Mutating an antibody Fv against an Actinomycetes DUF4406 domain-containing protein

The target was a DUF4406 domain-containing protein from Actinomycetes, possibly a single domain of it: MSKRIYIALPHGYTRETSYAAEDALTLLGYEPANPADNGTNDRANLCMLTQCDGVLLMPGWETSPMSTIAVTVAKHLNIPVGTYDQWSALAATGGQR

The starting Fv, with heavy chain (HC) and light chain (LC) each numbered sequentially: VH: QVQLQQSGADLVRPGASVKLSCTASGFTFKDFGMHWVKQRPEQGLEWIGRILALHNLIKYAPKFQDKATLTADTSSNTAYLQLSSLTSEDTAVYYCGRSDRLPSWGQGTTLTVSS VL: DIVMTQSQKLMSTSVGDRVSITCKASQIINNKLAWYQQKPGQSPKPLIYLASDRNTGVPDRFTGSGSGTDFTLTINNVQSDDLADYFCLQYSRATSTFGAGTKLELK

This is the structural model for those sequences.
């Protein structure tokens, strides 16, 4: 099964930039979990995060209170957190490049 | 406003190569993947591949692995589809589109391969 | 690659009818399915994404349903403007795959 990766978006993201992140994860062979689909429903986003196998840190994610909370929760749950380059490198060792 | 301007119609001989272009405006080109799709006359759509310039990630459909080469030039916001060893089966309309749930597609480029 | 099968190549209908166009994936793709409409001489137009979410400006008489492997596009109260080719697309993998298409024409 492909790993499901939660997208930690920056404050002020657009739907378009969130979809670009989804596409990039899909290209690497990951299943994206995009909080933009739940809008401001923090409960739904946290529920989704806890069911993920990883977190993608988008540039500027620190500006988003919800992303900061999600990353904190992920770290406490030992869910891996990484930048796009880190997830890309992991996919390359699996032959995904 | 998102715009994709594709290169004009082309007529080429069998065995040649061609490079089709797709110039983007209205978005940060390097951050979005670019899809390419082929449609032969009165036929269905075939997905060729996708390129994400930011990370130099390229994926091809198996059918096009040895036929197509995708490149991008971030300085000109242009994606390219190169087709090699052209045959009559390469006669088609080729569309570029920005990767998205809501794709913005170009107008298409008609390629005719004729002896 | 995942094969997308649209078993109906041609469907004849009348204005006002309800039409269902099917698409089957060879592997589970969850809800990562899109529907496109294409009229002669035009670029494909996205109708539905995530199996059931309508694109902006798409009338609510277009309904997408299904998950996993079996998907349906339903057009209620067919209008003459709806006569076109319809393609499904899976986007659940690094490679994407179109179905062969279904042509909807007037009886």
């Amino acid at each position: 099964m492909s790993k499901r990766i939660y997208i930690a978006l920056p404050h002020g993201y657009t739907r378009e930039t969130s979809y670009a992140a989804e596409d990039a994860l899909t290209l690497l062979g990951y299943e994206p979990a995009n909080p933009a689909d739940n809008g401001t429903n923090d409960r739904a986003n946290l529920c989704m995060l806890t069911q993920c196998d990883g977190v993608l840190l988008m540039p500027g994610w620190e500006t988003s209170p919800m992303s900061t909370i999600a990353v904190t929760v992920a770290k406490h749950l030992n869910i891996p957190v990484g930048t796009y380059d880190q997830w890309s490198a992991l996919a390359a060792t699996g032959g995904q490049r | 406003q998102v715009q994709l301007q594709q290169s004009g119609a082309d007529l080429v001989r069998p065995g040649a190569s061609v490079k089709l272009s797709c110039t983007a405006s209205g978005f940060t080109f390097k951050d979005f993947g670019m899809h390419w799709v082929k449609q032969r006359p009165e036929q269905g759509l075939e997905w060729i591949g996708r390129i994400l310039a930011l990370h130099n990630l390229i994926k091809y459909a198996p059918k096009f692995q040895d036929k197509a080469t995708l490149t991008a030039d971030t300085s000109s916001n242009t994606a390219y589809l190169q087709l090699s060893s052209l045959t009559s089966e390469d006669t088609a309309v080729y569309y570029c589109g920005r990767s998205d749930r809501l794709p913005s597609w170009g107008q298409g480029t008609t390629l005719t391969v004729s002896s | 690659d995942i094969v997308m099968t649209q078993s109906q190549k041609l469907m004849s209908t009348s204005v006002g009818d309800r039409v269902s166009i099917t698409c089957k994936a060879s592997q589970i793709i969850n809800n990562k399915l899109a529907w496109y409409q294409q009229k002669p001489g035009q670029s494909p137009k996205p109708l539905i994404y995530l199996a059931s979410d309508r694109n902006t400006g798409v009338p609510d008489r277009f309904t997408g349903s299904g998950s996993g492997t079996d998907f349906t596009l339903t057009i209620n109260n067919v209008q003459s403007d709806d006569l076109a080719d319809y393609f499904c697309l899976q986007y659940s993998r690094a490679t994407s795959t179109f179905g062969a298409g279904t042509k909807l024409e007037l009886k």

Every structure and effect described here came from a computational prediction of the interface, and none was measured.

Trial 1. HC Asp31 to Asn was predicted to leave binding essentially unchanged. This CDR-H1 residue only grazed target Ala20, whether as the acid or as the amide. Its negative charge therefore seemed to matter little at the edge of the interface. The starting design remained the baseline.

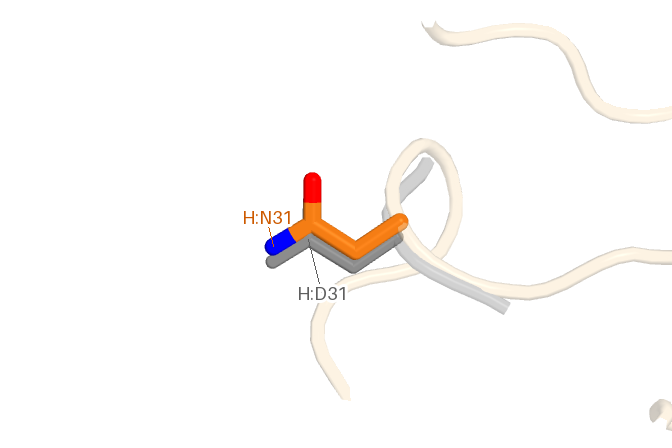
HC Asp31 to Asn, with the old side chain gray and the new one orange; target residues, blue in these close-ups, are too distant to appear here. Throughout, dashed lines are the polar contacts of just the one model drawn; the text goes by what most predictions agree on, which may be fewer bonds.

Trial 2. HC Asp31 to Thr, HC Gly33 to Phe and HC Leu57 to Val together were predicted to weaken binding greatly. No reliable binding mode emerged. In the baseline, Gly33 lay just within reach of target Asp23, while Leu57 of CDR-H2 rested against target Leu27, Leu28 and Tyr84. A ring in place of glycine may have crowded the target helix, and valine may have been too short for the hydrophobic patch, but the effects could not be separated. The baseline was kept.

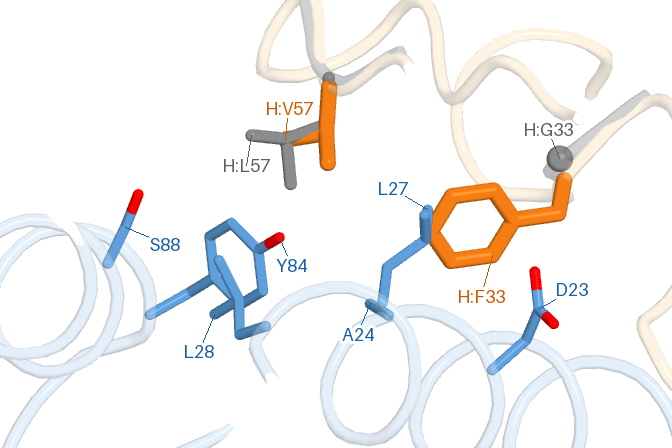
HC Leu57 to Val and HC Gly33 to Phe, laid onto the baseline pose near target Asp23, Ala24, Leu27, Leu28 and Tyr84.

Trial 3. The pairing of HC Arg98 to Asn with LC Ser92 to Asn was computed to be strongly unfavorable and was dropped. Arg98 of CDR-H3 had formed a salt bridge with target Glu16, which the short, neutral asparagine only brushed. LC position 92 lost its slight contact with target Thr26. Elsewhere, HC Arg50 lost its salt bridge to target Asp23, and HC Lys59 and LC Ala94 left target Leu27. HC Asp100 gained a backbone hydrogen bond to Asp23 but brought its own negative charge close. Trading attractive charge pairs for a repulsive one plausibly contributed to the decline.

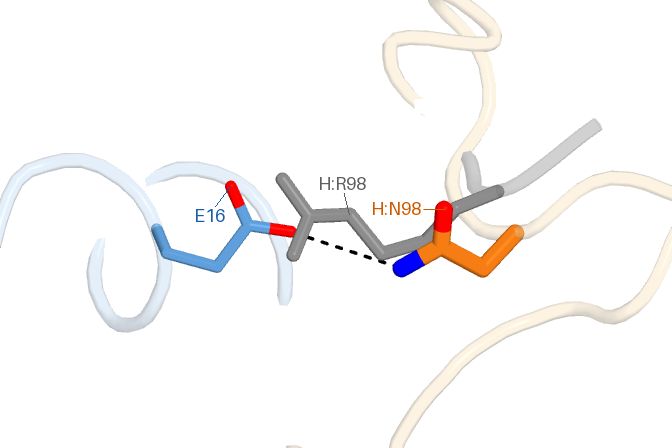
HC Arg98 to Asn beside target Glu16.

Trial 4. With HC Phe32 to Ile and HC His55 to Phe, the Fv was expected to be a much weaker binder. The Phe32 ring had covered target Glu16, Thr17 and Ala20, whereas isoleucine reached only Glu16. His55 had leaned on target Tyr84, and phenylalanine added Ala24 and Met58. The wider hydrophobic contact did not translate into a better design, although this pair alone could not show which mutation was responsible. Neither was retained.

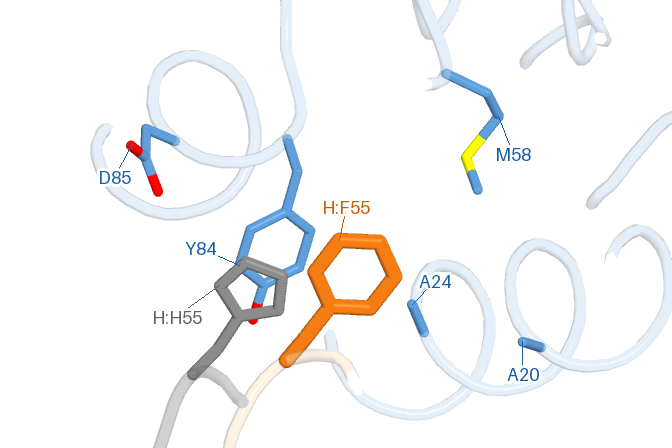
HC His55 to Phe among target Ala20, Ala24, Met58, Tyr84 and Asp85.

Trial 5. HC Gly33 to Tyr, HC His55 to Asn and LC Tyr49 to Trp, taken together, underperformed severely in silico. The complex could not be modelled with confidence. Framework residue Tyr49 had made no lasting contact with the target, while His55 had supplied a ring against target Tyr84. As in trial 2, a large aromatic had replaced the glycine near target Asp23, suggesting limited room there without proving it. The baseline stood.

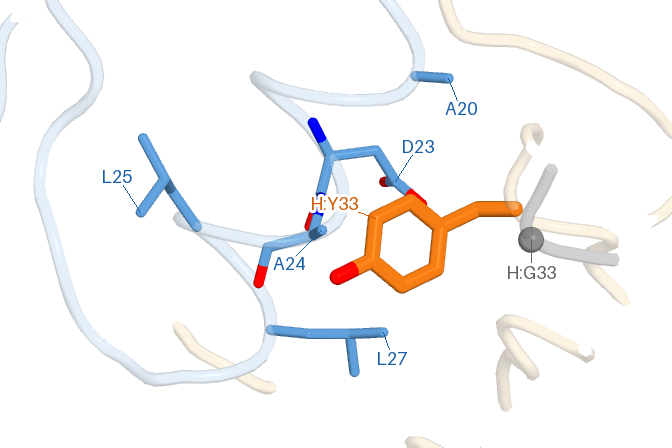
HC Gly33 to Tyr, superimposed on the baseline pose near target Ala20, Asp23, Ala24, Leu25 and Leu27.

Trial 6. Combining HC Arg101 to Tyr with LC Tyr49 to Asn was predicted to be damaging, and both were discarded. Arg101 of CDR-H3 had lain against target Tyr19, hydrogen-bonded to it, and formed salt bridges with target Glu22 and Asp37. Tyrosine kept none of this, and LC position 49 stayed out of contact. LC Lys32 picked up Glu22 and LC Leu50 met Tyr19, apparently without making up the loss. A long, positive side chain seemed well matched to this acidic and aromatic site.

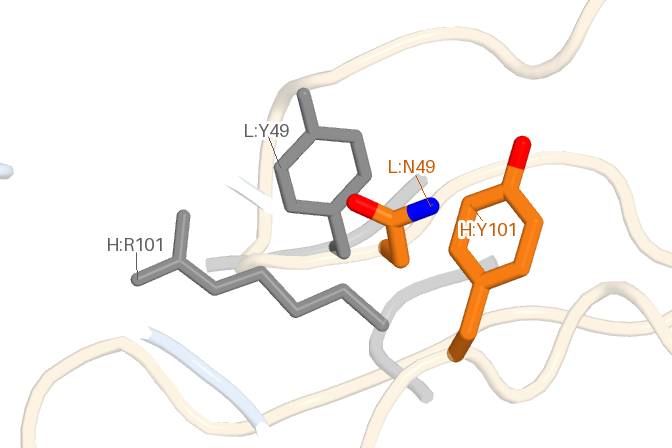
HC Arg101 to Tyr and LC Tyr49 to Asn, with the old binder laid onto the new pose and no target residue near enough to draw.

Trial 7. LC Asn30 to Tyr, LC Leu50 to Ile and LC Arg93 to Asp were predicted to be tolerated as a set, with no clear gain. Position 30 exchanged a glancing contact with target Glu31 for one with Met1, and position 50 remained clear of the target. Position 93 skimmed target Thr26 with either charge, while HC Arg98 added packing against target Glu16. These LC side chains appeared to carry little of the interface in this pose, and the baseline did not change.

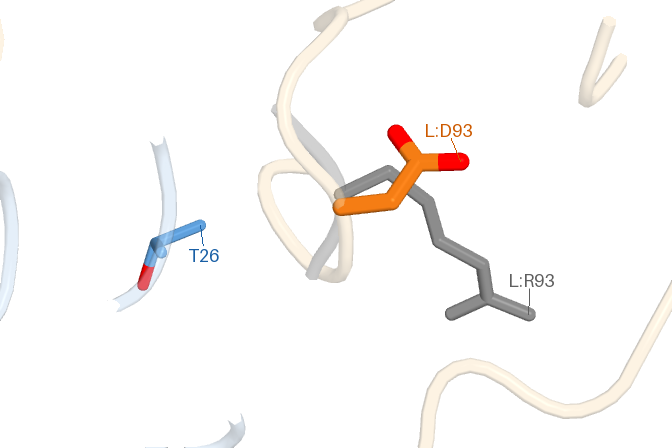
LC Arg93 to Asp next to target Thr26.

Trial 8. A large loss of binding was predicted for HC Phe32 to Trp, HC Gly33 to Leu and HC Leu57 to Glu in combination. No dependable pose was found. The mutations added bulk to CDR-H1 near target Ala20 and Asp23, and put a carboxylate where leucine had met target Leu27, Leu28 and Tyr84. Either crowding or the cost of burying a charge could have been responsible. All variants that enlarged Gly33 had fared badly, though each carried other mutations. This one was also set aside.

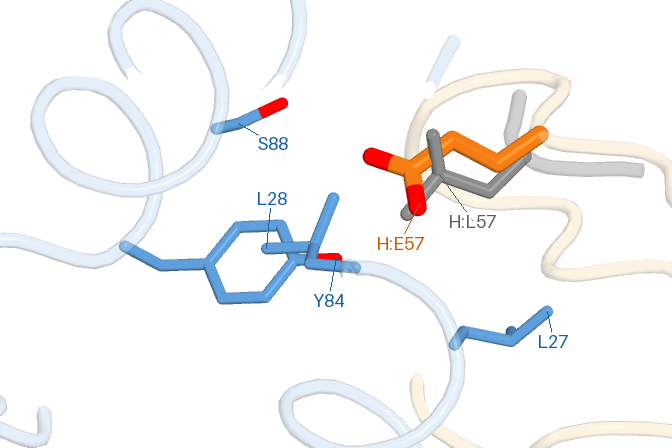
HC Leu57 to Glu, placed on the baseline pose beside target Leu27, Leu28, Tyr84 and Ser88.

Trial 9. HC Leu52 to Lys was computed to be unfavorable. This CDR-H2 leucine had nestled against target Ala24 and Leu27, and lysine held only Ala24. New contacts from HC Leu102 to target Glu16 and from LC Asn30 to target Glu31 did not compensate. The nonpolar face of the helix probably suited a branched hydrocarbon better than a flexible, charged chain. Leu52 stayed.

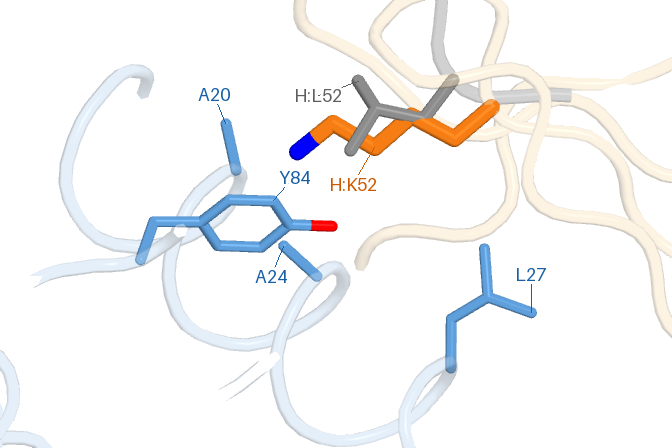
HC Leu52 to Lys near target Ala20, Ala24, Leu27 and Tyr84.

Trial 10. HC His55 to Phe, on its own, was predicted to weaken binding sharply. Phenylalanine kept the contact with target Tyr84 and added Ala20 and Ala24, but the Fv settled into a different position. HC Phe32 lost Ala20, even as HC Gly33 and Leu52 gained contacts with target Asp23 and HC Leu57 with Ala24. The larger, less polar ring may have disturbed the overall fit, though the contacts did not explain so large a drop. This mutation alone could thus have accounted for trial 4, and it was rejected again.

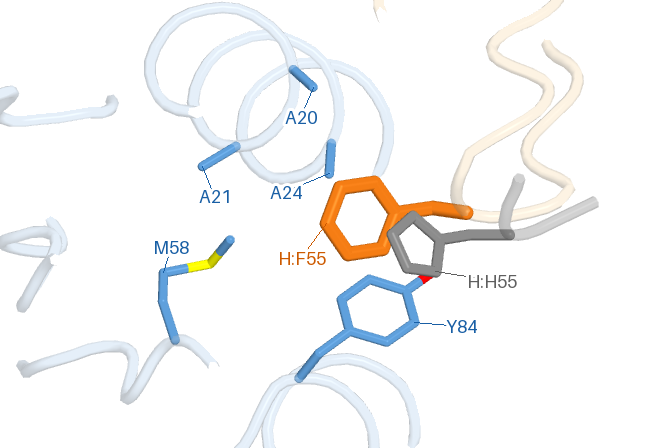
HC His55 to Phe, with the old binder overlaid on the new pose, near target Ala20, Ala21, Ala24, Met58 and Tyr84.

Trial 11. The variant with HC Asp100 to Ile and LC Thr95 to Val outperformed the baseline in silico. Asp100 had only brushed target Tyr19, and neither new side chain made a persistent contact. The gains lay elsewhere: the HC Gly33 backbone hydrogen-bonded to target Asp23, HC Arg101 lay against Glu22, and HC Leu102 met Glu16. Removing a negative charge may have helped CDR-H3 settle beside this acidic helix, but the valine's share was unknown. Both mutations entered the baseline.

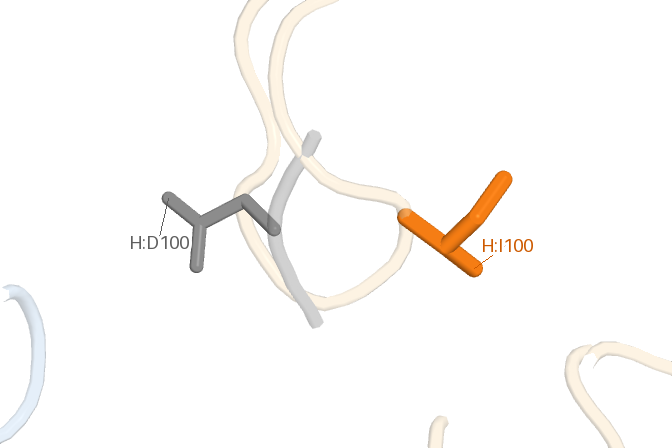
HC Asp100 to Ile, with the old binder laid onto the new pose and no target residue within drawing range.

Trial 12. HC Pro103 to Glu was predicted to strengthen binding and was carried forward. Proline had not engaged the target, whereas glutamate lay against target Tyr19. HC His35 gained a hydrogen bond to target Asp23, HC Arg50 gained one to Thr26, and HC Phe32 made contact with Thr17. In exchange, HC Gly33 and Ser99 gave up their hydrogen bonds to Asp23, and HC Leu57 left Leu28. Both the longer reach and the release of proline's backbone constraint could have contributed.

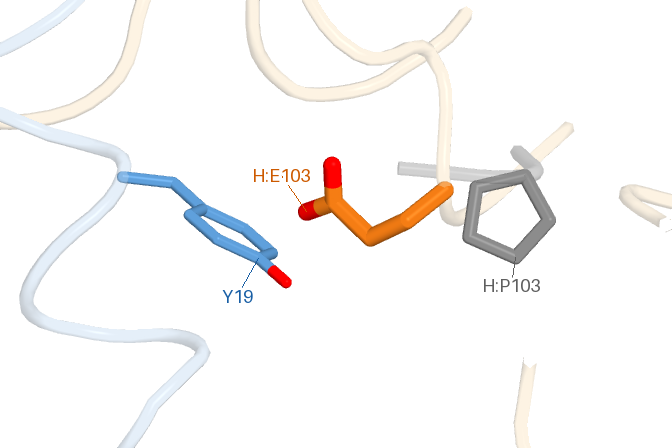
HC Pro103 to Glu beside target Tyr19.

Trial 13. HC Ile100 to Leu with HC Glu103 to Asp gave what was expected to be a weaker binder. In the updated baseline, Ile100 touched target Thr26 and hydrogen-bonded to Asp23 through its backbone. Leucine kept both interactions and added packing against Glu22 and Asp23, while Asp103 still reached target Tyr19. However, HC Arg50 lost its hydrogen bond to Thr26. Small changes in branching and length may have unsettled the neighboring polar contacts, so even conservative mutations could carry a cost. Ile100 and Glu103 remained.

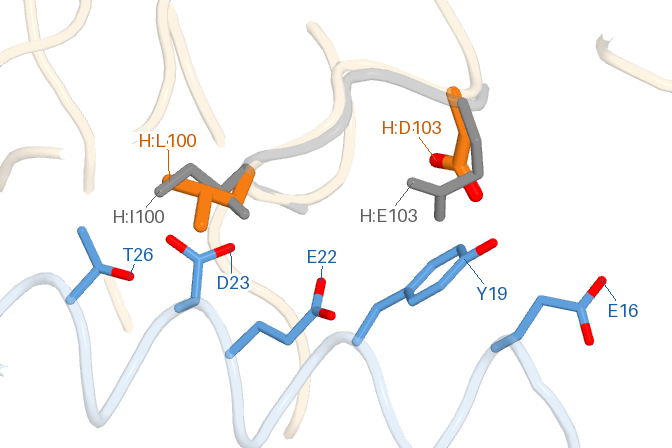
HC Ile100 to Leu and HC Glu103 to Asp near target Glu16, Tyr19, Glu22, Asp23 and Thr26.

Trial 14. HC Arg50 to His underperformed in silico. The CDR-H2 arginine had combined a salt bridge to target Asp23, a hydrogen bond to Thr26 and packing against Leu27. Histidine, shorter and mostly neutral, preserved only the packing. HC His35 also lost Asp23 and HC Phe32 lost target Thr17 and Ala20, although the Gly33 bond to Asp23 and the Leu57 contact with Leu28 returned. Arginine's reach and charge appeared to anchor this region, and it was kept.

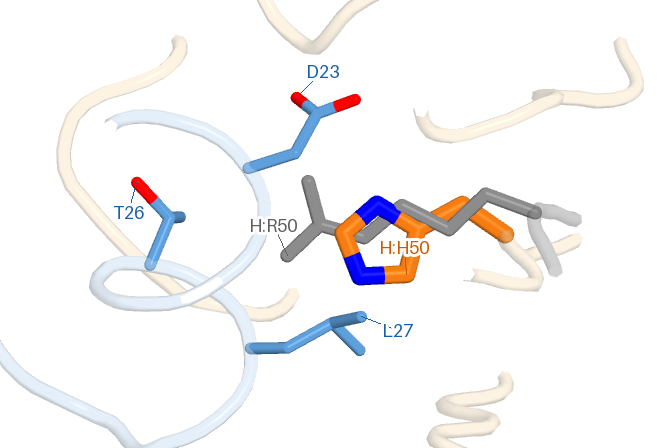
HC Arg50 to His facing target Asp23, Thr26 and Leu27.

Trial 15. HC Ile100 to Lys, LC Lys32 to Leu and LC Tyr91 to His were jointly predicted to be highly damaging. The prediction yielded no trustworthy arrangement. In the baseline, Lys32 of CDR-L1 had rested on target Glu31 and hydrogen-bonded to the backbone of Pro32, a bond that a leucine side chain cannot make. Ile100 had offered a nonpolar surface to target Thr26, which Tyr91 only grazed. No single cause could be assigned, and the baseline was retained.

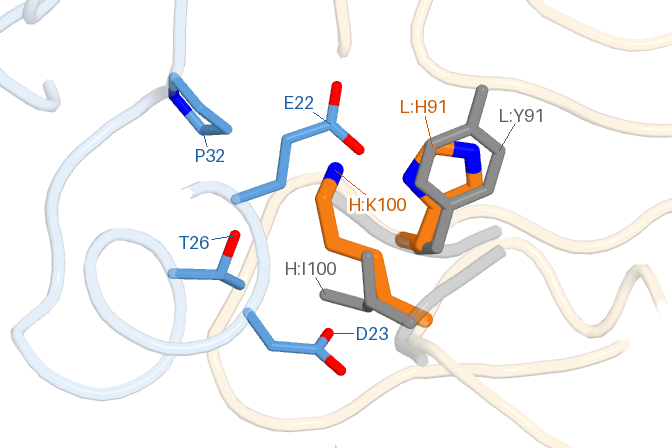
HC Ile100 to Lys and LC Tyr91 to His near target Glu22, Asp23, Thr26 and Pro32.

Trial 16. LC Leu50 to Phe, LC Asn55 to Asp and LC Arg93 to Gly were predicted to be advantageous together, and all were adopted. In CDR-L2, Asp55 formed a salt bridge with target Arg15, where asparagine had made no stable contact. Phe50 lay against target Asp37 as leucine had, Gly93 remained marginal at Thr26, and LC Asn30 gained packing against Glu31. There were apparent costs: Asp55 approached target Glu16, and LC Asp53 approached Asp37, in each case acid to acid. HC Phe32 and Arg98 also lost Glu16, and HC Arg101 lost its hydrogen bond to Tyr19. The new salt bridge was a plausible source of the gain, but it was not tested alone.

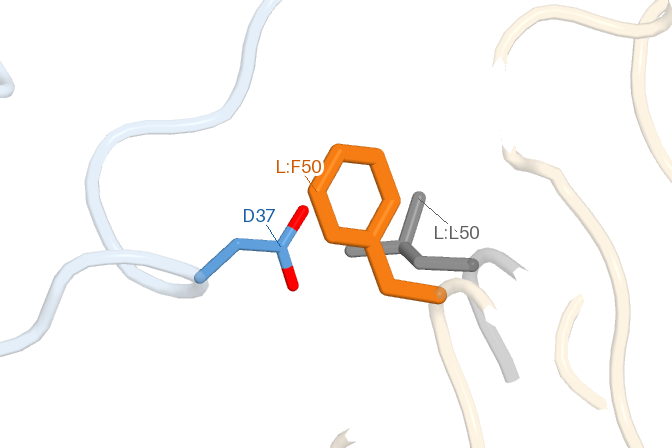
LC Leu50 to Phe beside target Asp37.

The design from trial 16 was the best overall, and was predicted to bind much more strongly than the start, with a confidently modelled interface. It carried HC Asp100 to Ile and Pro103 to Glu, plus LC Leu50 to Phe, Asn55 to Asp, Arg93 to Gly and Thr95 to Val.

Its sequence was: VH: QVQLQQSGADLVRPGASVKLSCTASGFTFKDFGMHWVKQRPEQGLEWIGRILALHNLIKYAPKFQDKATLTADTSSNTAYLQLSSLTSEDTAVYYCGRSIRLESWGQGTTLTVSS VL: DIVMTQSQKLMSTSVGDRVSITCKASQIINNKLAWYQQKPGQSPKPLIYFASDRDTGVPDRFTGSGSGTDFTLTINNVQSDDLADYFCLQYSGAVSTFGAGTKLELK

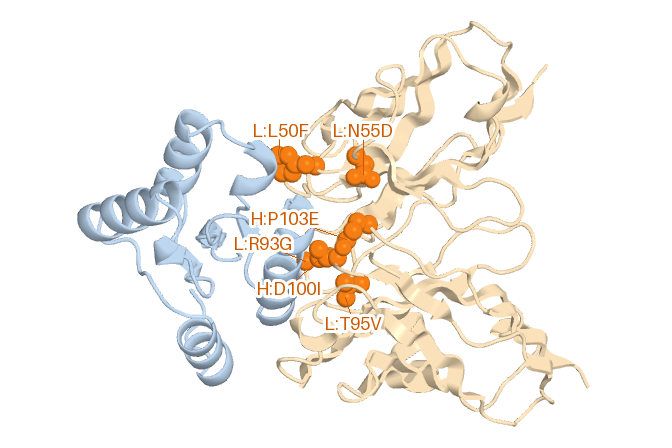
The final complex, with the target pale blue, the binder pale orange and side chains that differ from the start shown as orange spheres.

The predictions favored a binder that met the target's acidic helix with long, positive side chains: HC Arg50 at Asp23 and Thr26, supported by HC His35, and HC Arg101 at Glu22, Asp37 and Tyr19. Around these, they favored HC Phe32 over Thr17 and Ala20, HC Leu52 and Leu57 on the nonpolar patch around Leu27, and HC His55 against Tyr84. The preferred CDR-H3 had a nonpolar Ile100 by Thr26 and Glu103 against Tyr19. On the LC side, the best design offered Asn30 and Lys32 as hydrogen-bond partners for target Glu31 and Pro32, and Asp55 and Thr56 for target Arg15.

The clearest changes to avoid, each tested alone, were lysine at HC 52, phenylalanine at HC 55 and histidine at HC 50. Evidence from combined mutations also argued against enlarging HC Gly33, shortening or charging HC Leu57, and replacing HC Arg98 or Arg101, although the Arg98 salt bridge was absent from the final model. Throughout, additional contacts did not guarantee stronger predicted binding, and the fit of the whole interface appeared to matter more.